# Refining a nanobody against dihydroneopterin aldolase

The target is dihydroneopterin aldolase from Alphaproteobacteria: MMKYWVYVHNFETKCSLGIYPKEKKTPQRVRINVSLEVVATKHEDSIYKVLSYEDIIKIIEIVTSKKHRYLAETVAENIADSCLKLKNTISVSVDLKKPDIIKGGASVGVKIHKVNKNKK

The starting binder is a nanobody of 120 residues: QLQLVETGGGLVKPGGSLRLSCVVSGFNVSDARMAWVRQAPGKELEWVSDIVARFGLTYYADSVKGRFTISTDNAKNTLYLQMSSLKPEDTAVYYCARAEGFTSDDYAYWGQGTQVTVSS

The predicted pose of the binder on its target:
């Protein structure tokens, strides 16, 4: 049985998060990468038989649109946990960056990796 | 066509519990953002909770967090709101609603509501 990855990379959106006063006042730009490891099934060239990257996008949009979170880890973990509920998932990596928070263009963020221990 | 039918309202004493149900027809309850919205006498509509069951995402208003639990039973196509530690301030008509989209604050379909009264 083949394994493969479904991903959304460089997804930019606005998200209310962080502990700094300027972060609490207005949503900031975040850049998100999600890579989801899935167990292959026979897809017969049908969009209904594969995990859709559109579901990953929907999850990102829902989680990042919610009320203020203090930790980038919380947002990344929520995205990861929701992705792991999609069918045939094995593991997920979520990378969340705050490209605008550091003067001079440095980007800070978190990257997490979670394994779906109930779906081997 | 699309129908949302709430049941389970009634009179309950402060500190008590009540379970609301919303039987959904015309669409799969797990594929939409479903919400409970309430209206107390003389007040504006107040969002209480929502769920996107397919993604395992649940959210609560601060006023009910820790006391209310939103869930679905996908086999029965039913949305639930388990209410505990009820207060007089929870007295309202409770509506089941389907959002227009996963991030929209607009609701396209509504039930007729069920009355919850919390009184000594």

The site is largely helical. Target residues I59, I62, V63 and L86 form a hydrophobic patch among the charged D55, K58, E61 and K66. The binder covers the patch with F55 and L57 from its CDR2 loop and F102 from CDR3, while its D50 forms a salt bridge with target K66.

Numbering runs sequentially along each chain and follows no antibody scheme. All structures and changes in binding described here are computed predictions, and none has been measured. Each variant is made from, and compared with, the best design so far, called the incumbent.

## 1. R33->E and A99->E

One would expect the variant with R33->E and A99->E to bind more weakly than the starting design. Binder R33, in CDR1, lies near the similarly charged target K66, while A99, in CDR3, makes no stable contact. Reversing the charge at 33 looks attractive, yet the variant cannot be placed reliably on the target. Either mutation could be responsible, and neither is kept.

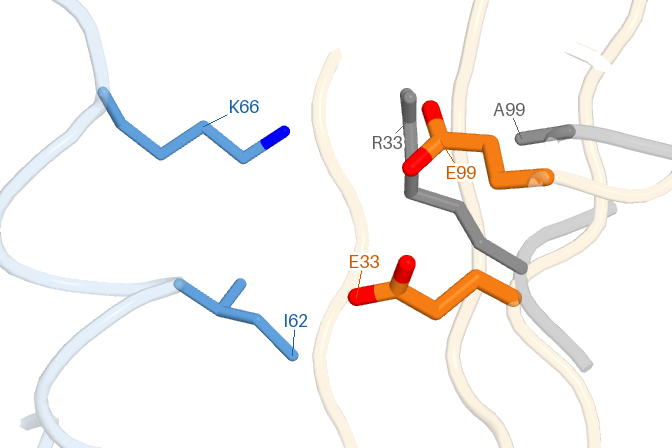
R33->E and A99->E with target I62 and K66, showing old side chains in gray, new ones in orange and target residues in blue. Here and below, any dashes link polar atoms that lie close in one sampled model; the text counts only contacts that most of the models share.

## 2. E100->K and F102->L

The binder bearing E100->K and F102->L is predicted to stick better than the starting design, and becomes the incumbent. In CDR3, position 100 has no lasting contact before or after. F102 rests against target K58 and I62, whereas leucine touches only I62. The gain could come from leucine's fit or from the change in charge.

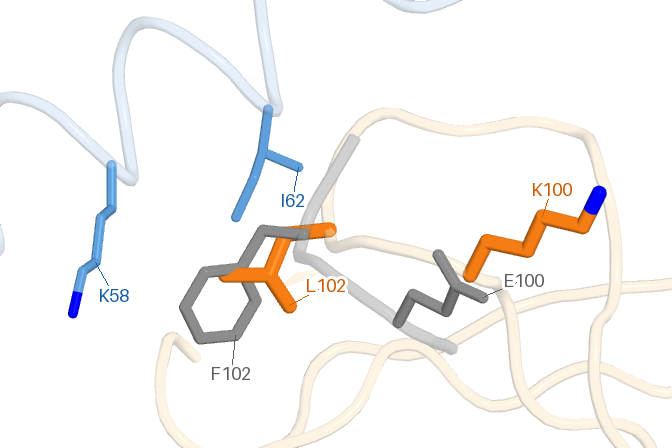
F102->L and E100->K with target K58 and I62.

## 3. Y59->A and L102->H

Following Y59->A and L102->H, the target is expected to be bound far less well than by the incumbent. Alanine removes the CDR2 ring that lies against target K66, and histidine puts a polar group where leucine meets target I62. No dependable binding geometry emerges, perhaps because two packing contacts are disturbed at once.

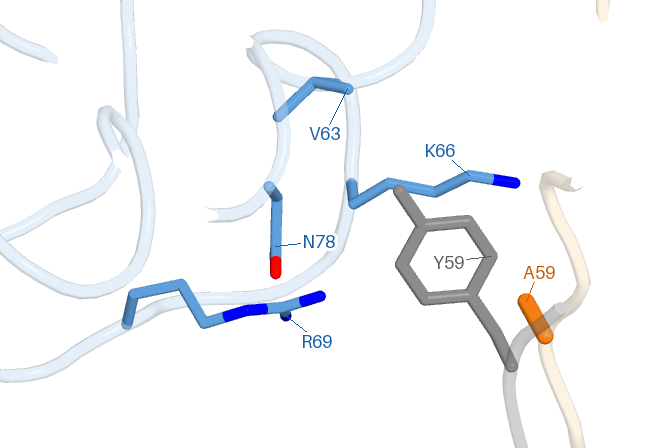
Y59->A with target V63, K66, R69 and N78.

## 4. V52->T and T103->E

Given V52->T and T103->E, predicted binding stays about level, so the incumbent stands. In CDR2, threonine resembles valine in shape and preserves its contact with target I62. In CDR3, T103 touches target E61, I62 and S65, while glutamate meets only E61, a like charge. That apparent cost does not show in the pair's result.

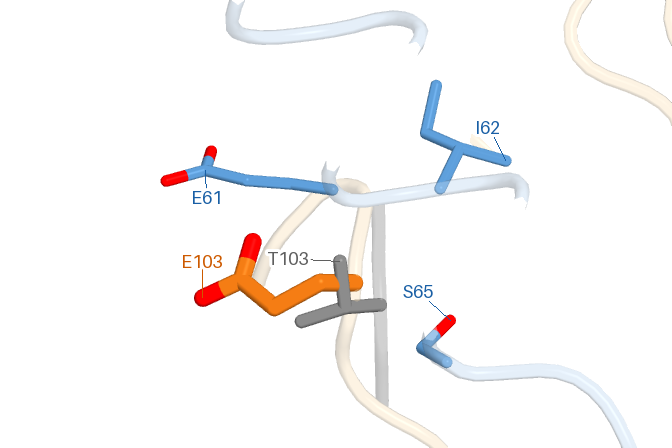
T103->E with target E61, I62 and S65.

## 5. A99->G

The mutation under evaluation is A99->G, and the resulting binder is modelled as about as tight as the incumbent. Neither residue at this CDR3 position steadily touches the target. Binder R33 is no longer close to target K66, but no net benefit follows, and alanine stays.

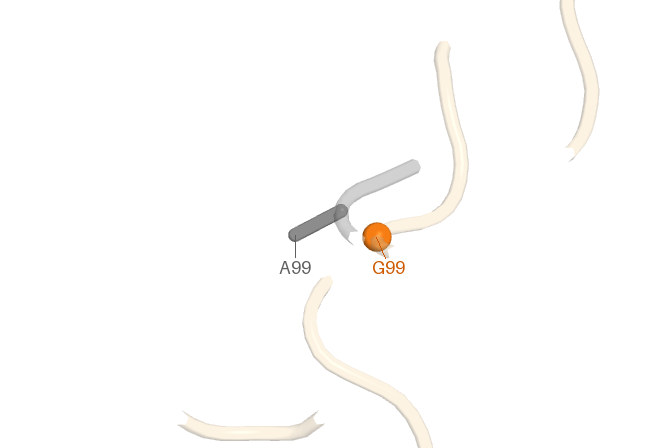
A99->G, with no target residue near enough to draw.

## 6. L57->Y

Consider L57->Y. Relative to the incumbent, predicted affinity is greatly lowered. Binder L57 nestles against target I62, V63 and S82, and with tyrosine there the complex has no well-defined arrangement. The larger, hydroxyl-bearing ring probably fits poorly in a space suited to leucine.

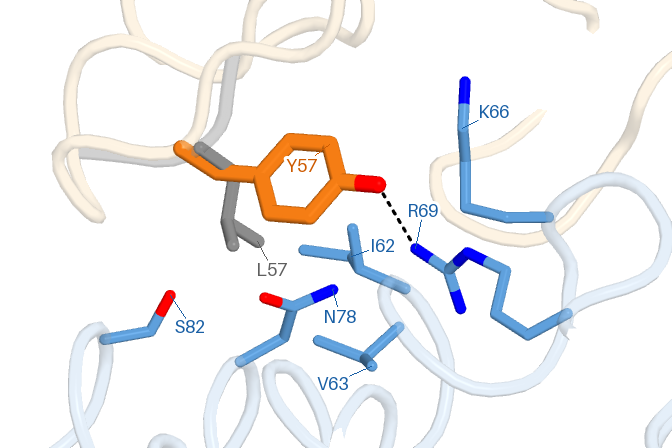
L57->Y with target I62, V63, S82 and nearby residues.

## 7. Y59->Q

One would expect the Y59->Q variant to bind more weakly than the incumbent. Glutamine still leans on target K66 and adds a hydrogen bond to the backbone of target K67. The new bond apparently does not make up for losing the broad aromatic surface, and tyrosine is retained.

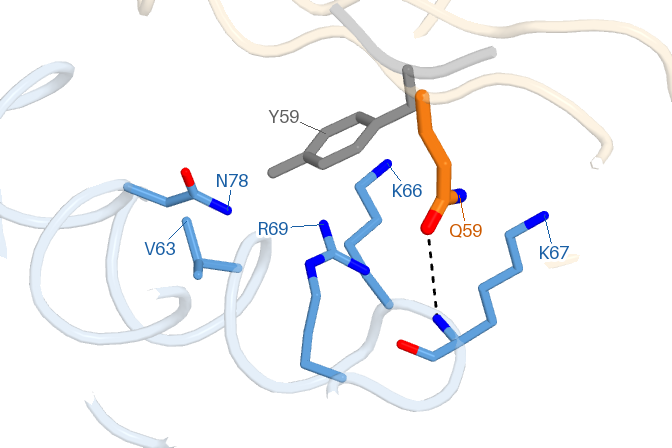
Y59->Q with target K66, K67, N78 and nearby residues.

## 8. F55->Y

The binder bearing F55->Y is computed to stick better than the incumbent. Tyrosine preserves phenylalanine's packing against target D55, K58, I59, I62 and L86, along with the backbone hydrogen bond to target S82. It also adds a hydrogen bond to target D55, while binder R54 ceases to sit near the like charge of target K58. The likely advantage is a polar contact gained without sacrificing packing. Y55 is carried forward.

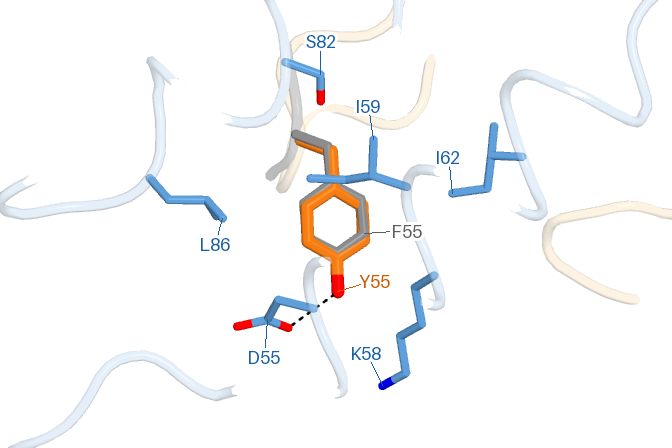
F55->Y with target D55, K58, I59, I62, S82 and L86.

## 9. V52->I

Following V52->I, the target is predicted to be bound far less well than by the incumbent. Isoleucine still touches target I62, but hydrogen bonds disappear between the binder's G56 backbone and target K85, and between binder Y59 and target N78. Binder framework residue K65 also comes near the positive target K67. These scattered changes suggest that one extra carbon shifts how the nanobody sits.

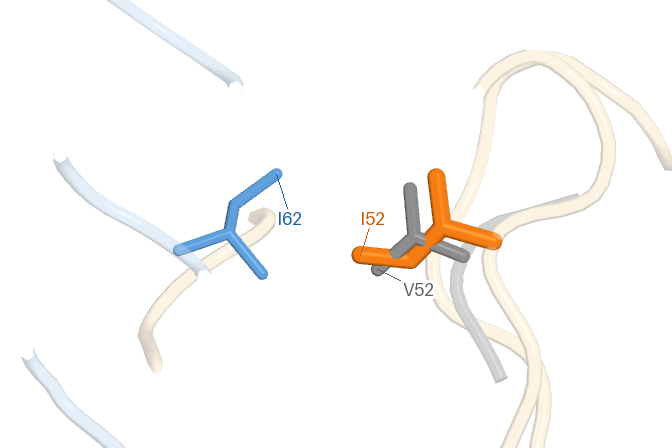
V52->I with target I62.

## 10. D50->T and V52->A

Given D50->T and V52->A, modelled binding drops sharply. Threonine cannot reproduce the salt bridge from CDR2 to target K66, and alanine offers less surface to target I62. The binder's placement becomes uncertain, and either loss, or both, could be the cause.

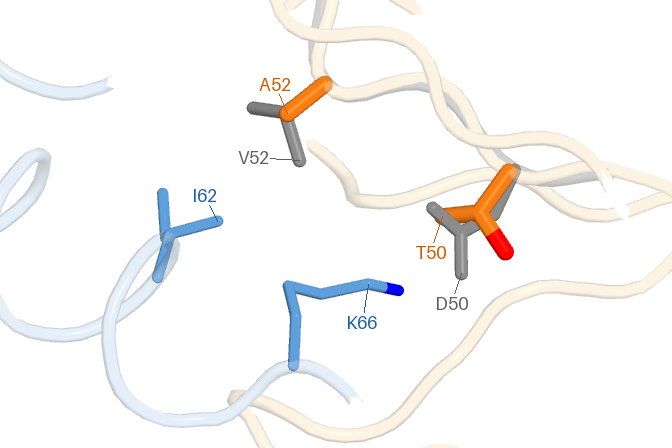
V52->A and D50->T, overlaid on the incumbent's pose, with target I62 and K66.

## 11. T103->H

Here T103->H is evaluated, and the result is predicted to be a looser binder than the incumbent. Histidine keeps the contact with target E61 but gives up I62 and S65. Glutamate loses the same contacts in variant 4, alongside V52->T, with no net penalty, so lost packing is at best a partial explanation.

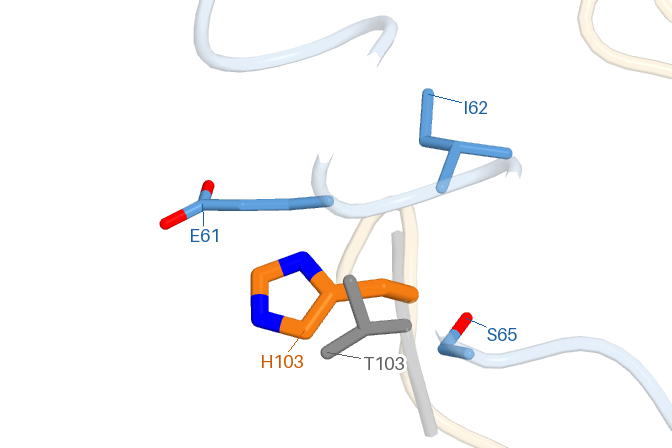
T103->H with target E61, I62 and S65.

## 12. Y55->N and L57->Y

Consider Y55->N with L57->Y. Computed affinity falls far below the incumbent's, and no convincing complex is found. Asparagine is small and polar, an unlikely substitute for a ring spanning target I59, I62 and L86. However, L57->Y is very damaging alone, so asparagine's own effect is unknown.

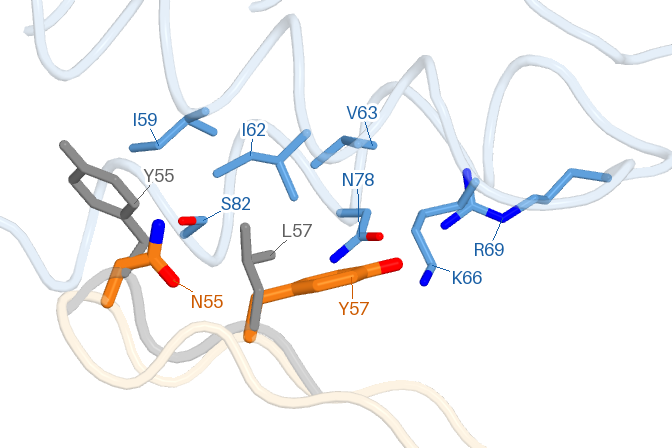
Y55->N and L57->Y, overlaid on the incumbent's pose, with target residues including I59, I62, V63 and S82.

## 13. T103->K

One would expect the T103->K variant to bind more weakly than the incumbent. Lysine might seem a natural partner for target E61, but it touches that residue without forming a salt bridge and loses the contacts with target I62 and S65. Opposite charges can be neighbours without pairing productively.

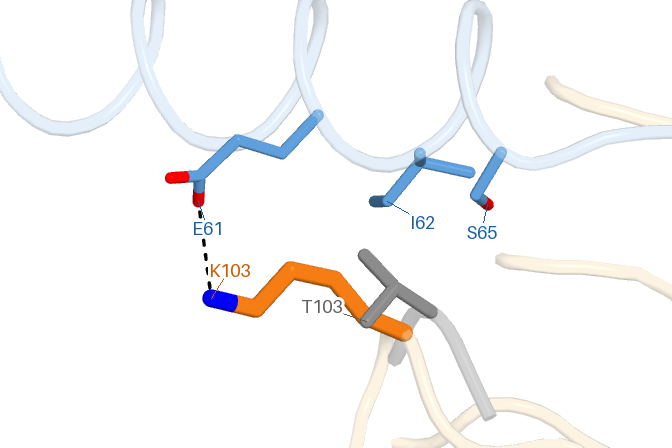
T103->K with target E61, I62 and S65.

## 14. R33->K

The binder bearing R33->K is predicted to stick better than the incumbent, and replaces it. Lysine, like arginine, holds a positive charge in CDR1 close to target K66. The contacts are unchanged and do not explain the improvement.

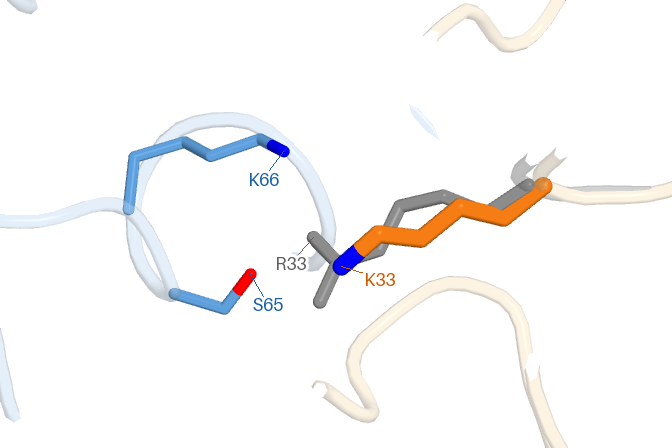
R33->K with target S65 and K66.

## 15. V52->L and L57->Y

Following V52->L and L57->Y, the target is expected to be held far more weakly than by the incumbent. Both mutations enlarge side chains that meet target I62, and the variant has no clear bound orientation. Crowding is plausible, although L57->Y alone could account for the result.

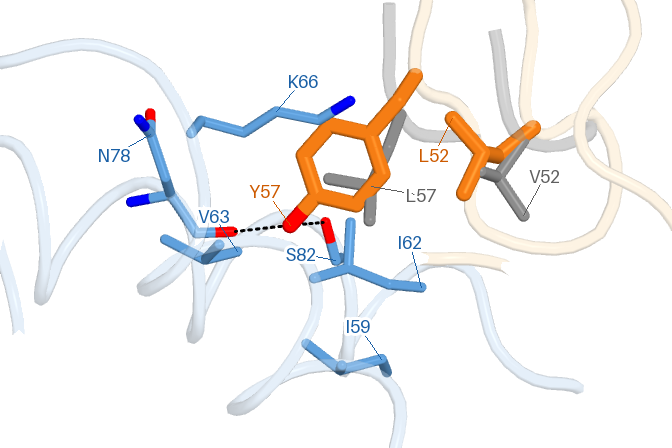
L57->Y and V52->L with target residues including I59, I62, V63 and S82.

## 16. Y55->R and Y59->M

Given Y55->R and Y59->M, predicted binding drops steeply. In the incumbent, Y55 covers the hydrophobic patch and hydrogen-bonds to target D55, while Y59 lies against target K66 and N78 and hydrogen-bonds to the latter. Without these rings the binder cannot be positioned with confidence, though the two effects cannot be separated.

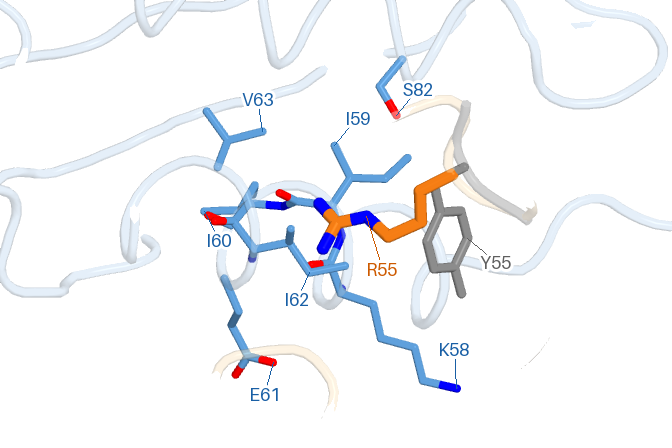
Y55->R, overlaid on the incumbent's pose, with target residues including K58, I59, I62 and S82.

## The final design and its interface

The best design is variant 14, which carries R33->K, F55->Y, E100->K and F102->L: QLQLVETGGGLVKPGGSLRLSCVVSGFNVSDAKMAWVRQAPGKELEWVSDIVARYGLTYYADSVKGRFTISTDNAKNTLYLQMSSLKPEDTAVYYCARAKGLTSDDYAYWGQGTQVTVSS

It is predicted to bind far better than the starting nanobody, and its interface is modelled with confidence.

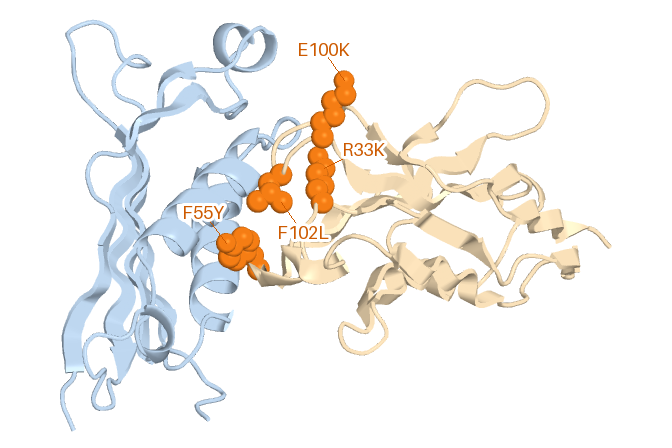
The final complex, with the target in pale blue, the binder in pale orange and the mutated side chains as orange spheres.

The predictions favor a binder that fits closely around target I62, chiefly through CDR2. They prefer tyrosine at binder position 55, combining hydrophobic packing with a hydrogen bond to target D55, together with leucine at 57 and a valine-sized residue at 52. Binder D50 and Y59 engage target K66, and hydrogen bonds from Y59 and the G56 backbone reach target N78 and K85, respectively.

Outside CDR2, lysine is favored over arginine at 33, and threonine over histidine or lysine at 103. Leucine at 102 and lysine at 100 are supported only as a pair. The predictions argue against adding bulk at 52 or 57, giving up the rings at 55 and 59, and choosing a residue merely because an opposite charge lies nearby.